Antibody Fv variants against a DUF7660 domain-containing protein

Target, a DUF7660 domain-containing protein from Pseudomonadota: MDLEQRLQQVNDEQSFLDFVQTLLDDRRQLQHRDSWQNHSIEDFLDGAQAWAEATGMGATQGLAQASPWRRFAVFLYCGKIYE

Starting Fv, with VH and VL each numbered sequentially: VH: EVQLVESGGGLVQPGGSLRLSCAASGFTVYRFLMNWVRQAPGKGLEWVGEIESKKKGSTTHYAESVKGRFTISRDDSKNSLYLQMNSLKTEDTAVYYCARVVLPRKRLFGAMHTVDPWGQGTTVTVSS VL: DIVMTQTPLSLSVTPGQPASISCKSSQSLLNSDGYNLLNWVLQKPGQSPQRLIYEASNRHSGVPDRFSGSGSGTDFTLKISRVEAEDVGVYYCMQLYGFLTFGQGTKLEIK

Co-folded model of the target and the binder:
């Protein structure tokens, strides 16, 4: 199951932890390295925070009523891809 | 909730200097591309310059009409953006706006390619 | 610099009638991810610019659905299906592909 499919399934603690494991595995795979926009812990956290500040933690984008677990997972995913 | 407030405008003689401030609330200025835009009386909007996010190196760029005379800076501890204007000319008379540019490389989960927020503007008049 | 050309520069519209504004760019605004980096903003009399449309066709939150944007590449259109008194002001297209540049503005008035 790919990372984006796993992300779409997040709605509770277990599915969140499954997503986090998939994100970690994605980072470890050399074939996925070019898809990562952020390559240090600092840049990863900064990217996630920039997304949160741009979108109100996803509230402007349909996540206002989503499970907190889903919103947290999108936050971490944006650590990979947001700049 | 996200907000920009400009200050420091006023009347100044040609050749003079003025420093504009732009205070942000609800977001962290150094995380975003920030811009100054001006509007001369009765005229359209004109880009003045930008400062890139800290992550992208805080690089500045300027319109040719102000290059060498204006300097954009940022004070991260005050969450504020500045425009230092030197060697002012009458054609620099305008309302000056600061604005945040949201320009994600990839727009997953709804980060938008947009300019938002805009400040309310501060007026600079350069007159003898 | 990317040159943005708006037409018309002035519109006078009877309330309840439609309005249409064209914006053309000197180069394509379509980025490598398939997004048109074109915004529309409204400046009401005595106010700062306010957001209307992003990515050519998407309304910002709070923007009435009588506003719609369309177009791709170099040719863009803003339409107001039924103009209301509160819609008066100057409309600008603005590109985010390069350093910000703006159309000349279109002044919308009610007759």
């Amino acid at each position: 199951m790919d990372l984006e499919q796993r992300l779409q399934q997040v709605n509770d603690e277990q599915s969140f932890l499954d997503f986090v494991q998939t994100l970690l595995d994605d980072r470890r795979q050399l074939q996925h390295r070019d898809s990562w926009q952020n390559h240090s812990i600092e840049d990863f956290l900064d990217g996630a925070q920039a997304w949160a500040e741009a979108t109100g933690m996803g509230a402007t984008q349909g996540l206002a009523q989503a499970s907190p677990w889903r919103r947290f997972a999108v936050f971490l995913y944006c650590g990979k891809i947001y700049e | 909730e996200v907000q920009l407030v400009e200050s420091g405008g006023g009347l100044v003689q040609p050749g003079g200097s003025l420093r504009l401030s732009c205070a942000a609330s609800g977001f962290t200025v150094y995380r975003f591309l920030m811009n100054w835009v001006r509007q001369a009386p009765g005229k359209g909007l004109e880009w003045v310059g930008e400062i890139e996010s800290k992550k992208k190196g805080s690089t500045t760029h300027y319109a040719e009409s102000v290059k060498g005379r204006f300097t954009i800076s940022r004070d991260d501890s005050k969450n504020s953006l500045y425009l230092q204007m030197n060697s002012l000319k009458t054609e620099d008379t305008a309302v000056y706006y600061c604005a945040r540019v949201v320009l994600p490389r990839k727009r997953l989960f709804g980060a938008m390619h947009t300019v938002d927020p805009w400040g309310q503007g501060t007026t600079v008049t350069v007159s003898s | 610099d990317i040159v943005m050309t708006q037409t018309p520069l002035s519109l006078s519209v009877t309330p309840g009638q439609p309005a249409s504004i064209s914006c053309k760019s000197s180069q394509s605004l379509l980025n490598s991810d398939g997004y048109n980096l074109l915004n529309w903003v409204l400046q009401k009399p005595g106010q700062s610019p306010q957001r209307l449309i992003y990515e050519a066709s998407n309304r910002h939150s709070g923007v009435p659905d009588r506003f719609s944007g369309s177009g791709s590449g170099t040719d863009f259109t803003l339409k107001i299906s039924r103009v209301e008194a509160e819609d008066v002001g100057v409309y600008y297209c603005m590109q985010l592909y390069g350093f910000l540049t703006f159309g000349q503005g279109t002044k919308l008035e009610i007759k």

All structures and binding effects described here come from computational prediction, not from laboratory measurement.

1. VH leucine 108 to isoleucine, in CDR-H3. Benchmarked against the starting design, this variant ranks about equally for predicted binding. Leucine lies against target Tyr77 and Ile81, while isoleucine keeps only Ile81, and VH Met112 picks up target Gln61. The changes may roughly cancel, and the start remains the incumbent, the best design so far.

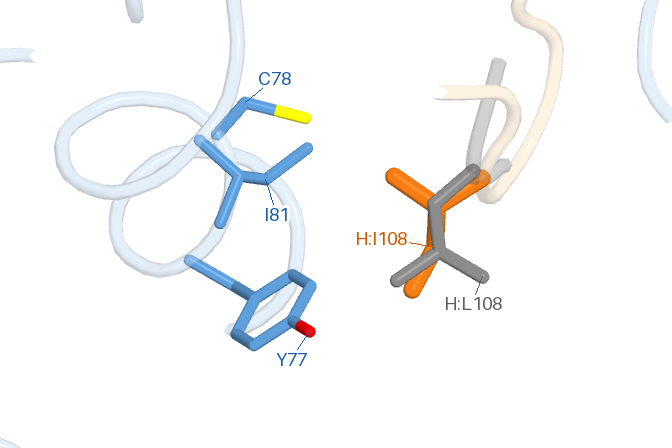
VH leucine 108 to isoleucine is shown with target Tyr77, Cys78 and Ile81, the old side chain in gray, the new in orange and the target's residues in blue. In every panel, a dashed line is a polar contact in that particular model; the text goes by what most predictions agree on, which may be fewer bonds.

2. VH proline 104 to phenylalanine, in CDR-H3. The variant's predicted grip on the target tightens. Proline rests only on target Tyr82, whereas phenylalanine also reaches Trp51, Cys78 and Ile81, a largely nonpolar patch that probably suits a broad aromatic ring. Hydrogen bonds elsewhere rearrange too. The swap is carried forward.

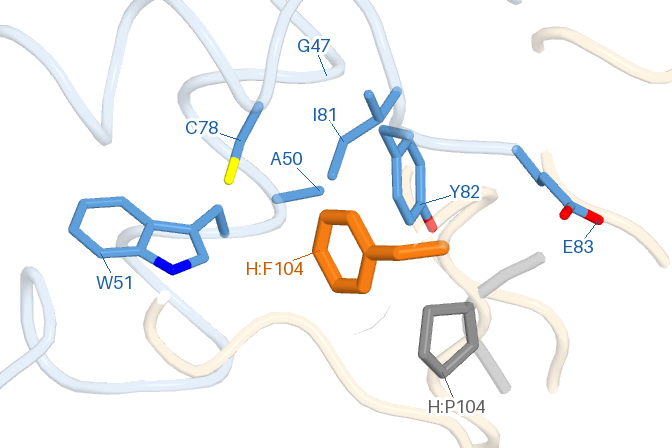
VH proline 104 to phenylalanine is shown with target Trp51, Cys78, Ile81 and Tyr82.

3. VH serine 53 to lysine, in CDR-H2, with VH arginine 107 to glycine, in CDR-H3. The computed read on this pair is a probable gain in affinity. Neither old residue holds a steady contact. Now the lysine hydrogen-bonds to the backbone of target Glu83, and the glycine grazes target Ile81 and Tyr82. The Fv also shifts, and VH Lys55 gains a salt bridge to target Asp46. Both swaps join the incumbent, though neither can be credited alone.

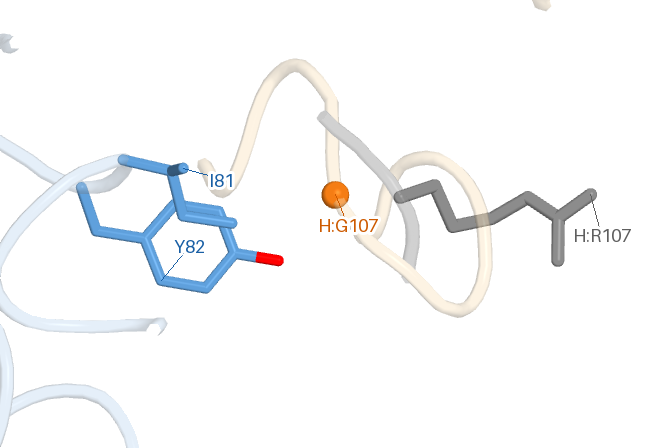
VH arginine 107 to glycine is shown with target Ile81 and Tyr82.

4. VH valine 102 to alanine, in CDR-H3. Against the target, the alanine form is predicted to perform worse than the incumbent. Valine sits against target Ala54, but alanine only brushes it and Tyr82. VH Phe104 also loses target Ala50 and Trp51, suggesting that valine both fills space and helps seat the nearby ring. Valine stays.

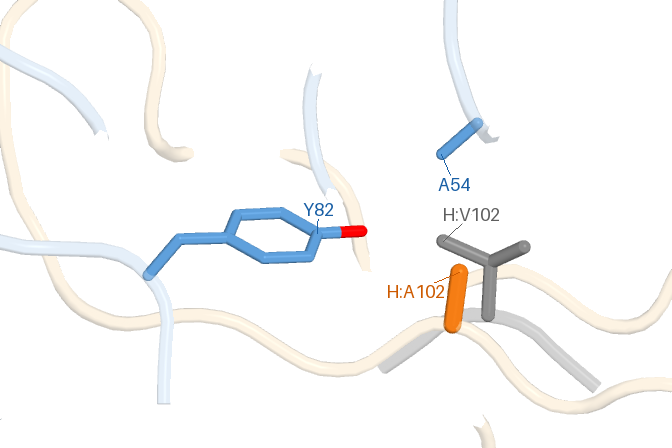
VH valine 102 to alanine is shown with target Ala54 and Tyr82.

5. VH lysine 55 to valine, in CDR-H2, with VH phenylalanine 109 to glutamine, in CDR-H3. Of the two designs, the better predicted binder is the incumbent, by far. Valine still touches target Asp43 and Asp46, but lacks lysine's salt bridge to Asp46 and its hydrogen bonds to Asn38 and the Asp43 backbone. Glutamine keeps the ring's contact with target Gln61 but loses Leu63, and the Fv moves. Lost charge pairing, lost nonpolar contact or both could be responsible.

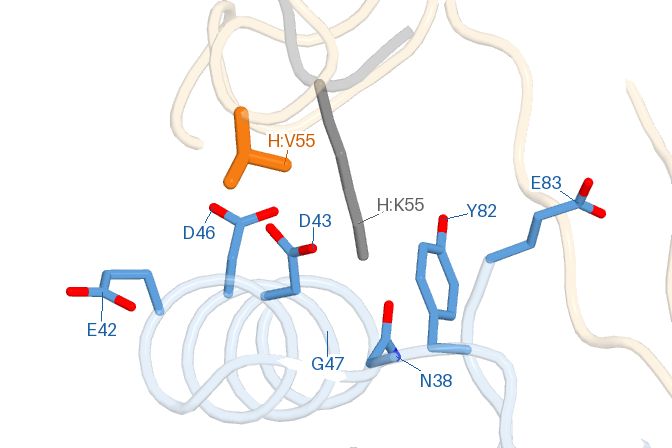
VH lysine 55 to valine is shown with target Asn38, Asp43, Asp46 and Glu83.

6. VH phenylalanine 104 back to proline. Benchmarked against the incumbent, the reversion ranks lower for predicted binding. In the current pose the ring spans target Ala50, Trp51, Ala54 and Tyr82, of which proline reaches only Tyr82. This agrees with variant 2 and suggests that covering the patch matters in either pose. Phenylalanine stays.

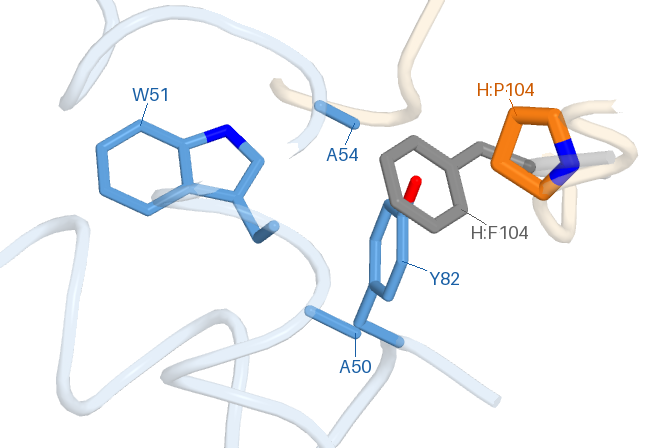
VH phenylalanine 104 to proline is shown with target Ala50, Trp51, Ala54 and Tyr82.

7. VH threonine 28 to glycine, in CDR-H1, with VH arginine 105 to glutamine, in CDR-H3. The modelled grip on the target loosens. Glycine keeps the backbone hydrogen bond to target Glu53 but loses the one from threonine's hydroxyl. Glutamine trades arginine's faint contact with target Gln37, Tyr82 and Glu83 for a hydrogen bond to the Ile81 backbone. The missing hydroxyl is a plausible cause, but the effects are not separated, and neither swap is kept.

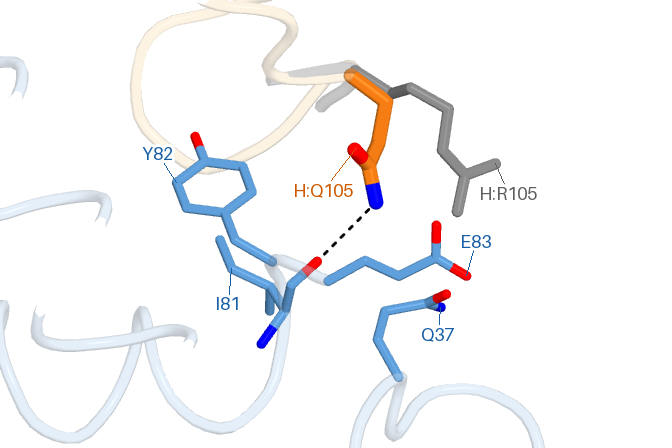
VH arginine 105 to glutamine is shown with target Gln37, Ile81, Tyr82 and Glu83.

8. VH arginine 31 to glutamine, in CDR-H1. The prediction reads as a probable large loss in affinity. Arginine forms salt bridges with target Asp46 and Glu53, hydrogen-bonds to Gln49 and lies against Ala50. With the shorter, neutral glutamine, the Fv cannot be placed reliably, so its contacts are unknown. Arginine, which stays, seems to anchor the loop between the acidic side chains.

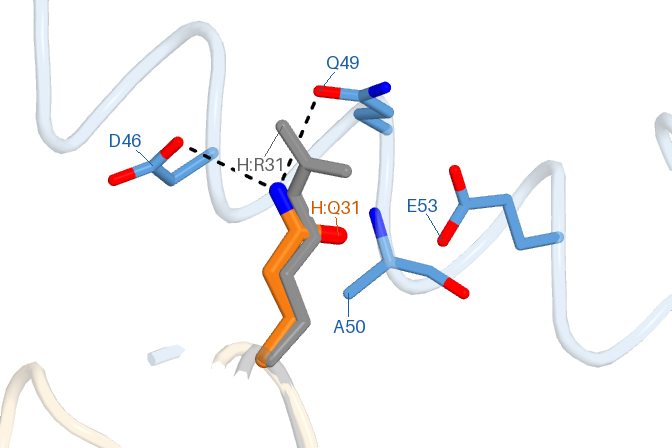
VH arginine 31 to glutamine is shown with target Asp46, Gln49, Ala50 and Glu53.

9. VH threonine 28 to aspartate. The aspartate form is expected to perform far worse against the target than the incumbent. The backbone hydrogen bond to target Glu53 survives, but a negative charge now sits beside that glutamate in place of a hydrogen-bonding hydroxyl. Repulsion likely adds to the cost of the lost bond. VH Phe104 also slips off target Ala50.

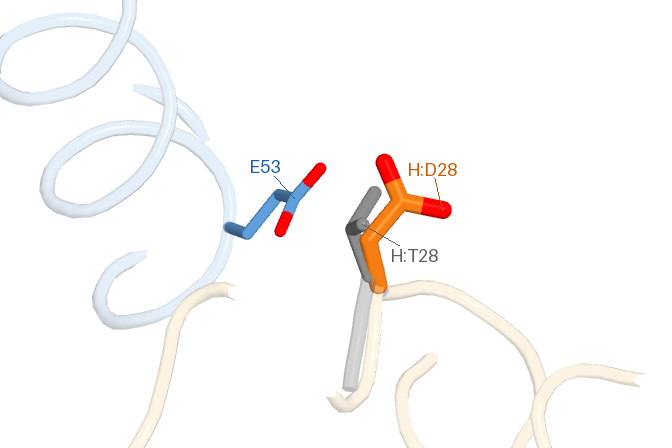
VH threonine 28 to aspartate is shown with target Glu53.

10. VH leucine 103 to asparagine, in CDR-H3. Between the incumbent and this variant, the better predicted binder is the variant. Neither side chain makes lasting contact with the target, and elsewhere VL Ser61 loses touch with target Thr60. The contacts do not explain the gain, although a polar residue might suit the loop better here. The variant becomes the incumbent.

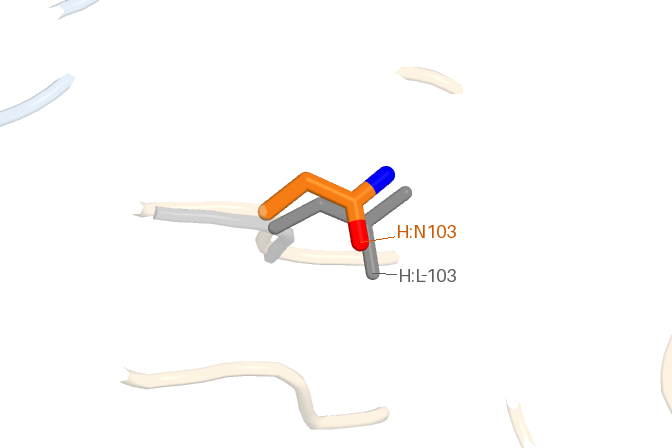
VH leucine 103 to asparagine is shown with no target residue near enough to draw.

11. VH phenylalanine 104 to lysine. Set against the incumbent, this variant ranks far lower for computed binding. Lysine keeps target Tyr82 but gives up Ala50, Trp51 and Ala54. A flexible, charged chain is probably a poor substitute for a ring on this nonpolar surface, and new hydrogen bonds from VH Arg100 and VH Arg105 do not make up the difference.

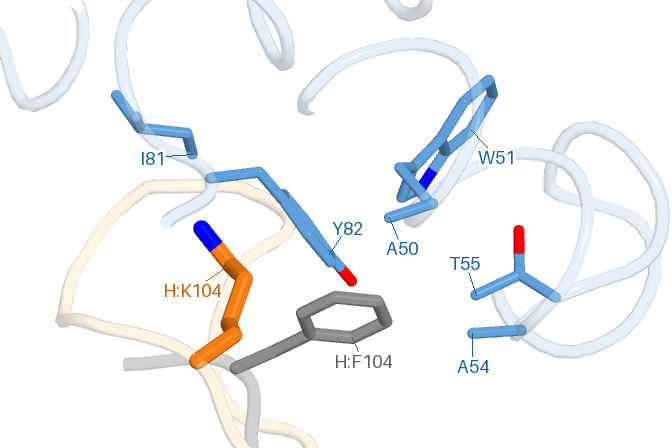
VH phenylalanine 104 to lysine is shown with target Ala50, Trp51, Ala54 and Tyr82.

12. VH tyrosine 30 to tryptophan, in CDR-H1. The variant's grip is predicted to loosen. Either ring only skims target Asp46, so the effect may be indirect. Neighboring VH Arg31 loses its hydrogen bond to target Gln49 while settling against Glu53, and VH Arg105 loses its packing with target Gln37 and Tyr82. The bulkier ring may disturb these residues, and tyrosine stays.

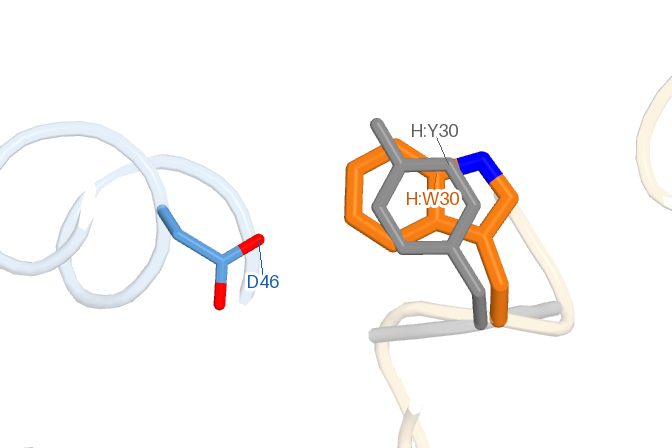
VH tyrosine 30 to tryptophan is shown with target Asp46.

13. VH arginine 100 to lysine, at the base of CDR-H3. The modelled read is probably a large drop in affinity. Arginine rests on target Ala54, which lysine hardly reaches. Because the charge is unchanged, arginine's length or flat guanidinium group may be what counts, though so small a contact change does not fully explain the loss. Arginine stays.

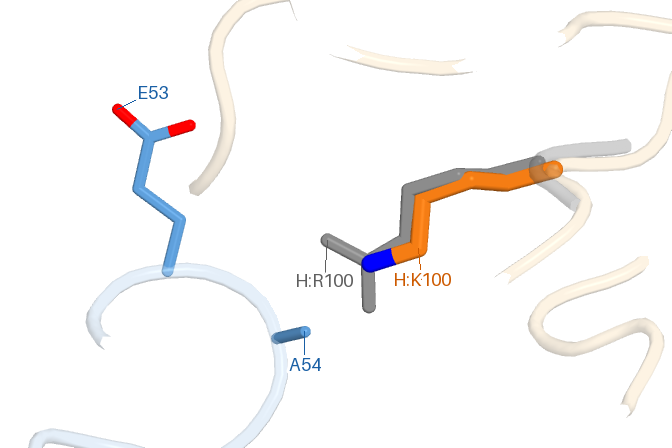
VH arginine 100 to lysine is shown with target Glu53 and Ala54.

14. VH threonine 28 to tyrosine. Against the target, the tyrosine form performs worse than the incumbent in the prediction. The backbone still bonds to target Glu53, but the side chain does not, presumably because tyrosine holds its hydroxyl too far out. Glycine and aspartate lose the same bond, which points to a preference for a short hydrogen-bond donor.

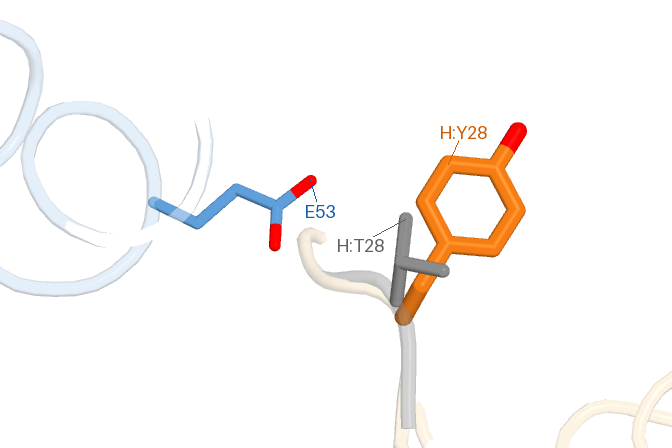
VH threonine 28 to tyrosine is shown with target Glu53.

15. VH arginine 105 to lysine. Of the incumbent and this variant, neither is clearly the better predicted binder. Both residues lie against target Gln37 and make a backbone hydrogen bond to Tyr82. Lysine gives up packing with that tyrosine but adds a hydrogen bond to the glutamine, apparently an even trade. The incumbent stands.

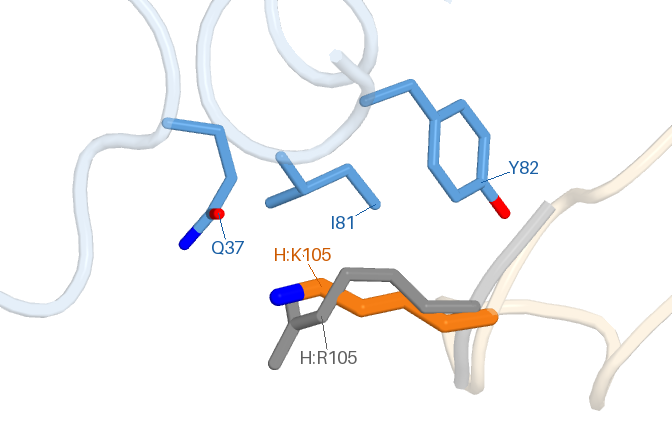
VH arginine 105 to lysine is shown with target Gln37, Ile81 and Tyr82.

16. VH phenylalanine 32 to leucine, in CDR-H1. Benchmarked against the incumbent, the variant ranks far lower for predicted binding. Phenylalanine covers Ala50, Glu53 and Ala54 on the target helix, while leucine reaches only Ala50. Nonpolar character alone seems insufficient, and the shallow surface left by the alanines probably favors a wide, flat ring.

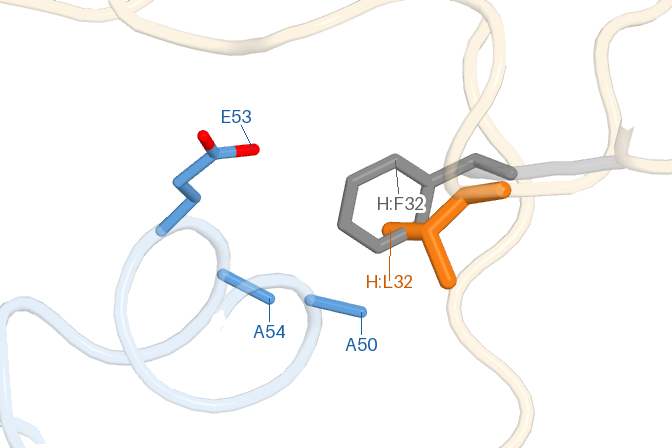
VH phenylalanine 32 to leucine is shown with target Ala50, Glu53 and Ala54.

17. VH arginine 100 to glycine. The computed grip on the target loosens sharply. Contact with target Ala54 disappears along with the side chain, and VH Arg105 no longer lies against target Tyr82. Taken with the lysine result, this suggests that arginine supplies reach and perhaps supports the shape of CDR-H3. The swap is not kept.

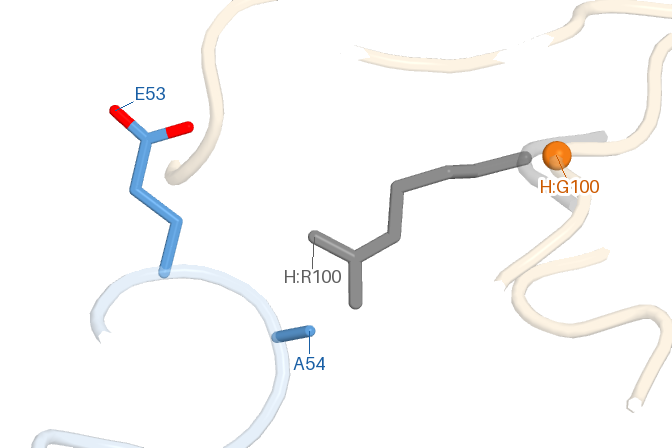
VH arginine 100 to glycine is shown with target Glu53 and Ala54.

The best design overall is variant 10, which carries VH Lys53, Asn103, Phe104 and Gly107. It ranks far above the start for predicted binding, and its interface is modelled with confidence.

Its sequence: VH: EVQLVESGGGLVQPGGSLRLSCAASGFTVYRFLMNWVRQAPGKGLEWVGEIEKKKKGSTTHYAESVKGRFTISRDDSKNSLYLQMNSLKTEDTAVYYCARVVNFRKGLFGAMHTVDPWGQGTTVTVSS VL: DIVMTQTPLSLSVTPGQPASISCKSSQSLLNSDGYNLLNWVLQKPGQSPQRLIYEASNRHSGVPDRFSGSGSGTDFTLKISRVEAEDVGVYYCMQLYGFLTFGQGTKLEIK

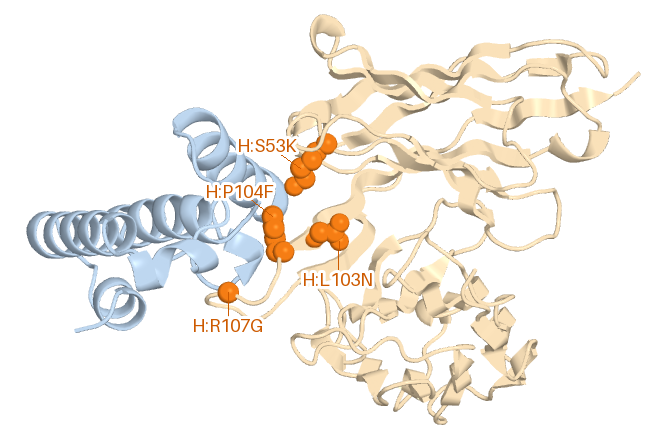
The whole final complex is shown with the target in pale blue, the binder in pale orange and the side chains that differ from the start as orange spheres.

The predictions favor a binder that covers the target's nonpolar patch at Ala50, Trp51, Ala54 and Tyr82 and meets the surrounding acidic residues with positive charges and hydrogen-bond donors. On the patch, that means aromatic rings at VH 32 and VH 104, with VH Val102 and VH Arg100 against target Ala54. Around it, VH Arg31 bridges target Asp46 and Glu53, and VH Thr28 offers its hydroxyl to target Glu53. VH Lys53, Lys55 and Lys56 face target Asp43, Asp46 and Glu83, although no variant isolates their contributions. VH 105 accepts arginine or lysine, VH 108 tolerates isoleucine in the starting design, and VH 103 does better with asparagine than leucine.

The same predictions argue against a negative charge beside target Glu53, removing the charge at VH 31, shrinking VH 32 or VH 102, enlarging VH 30, and putting proline or lysine at VH 104. Even a conservative swap can be costly, since lysine does not stand in for VH Arg100.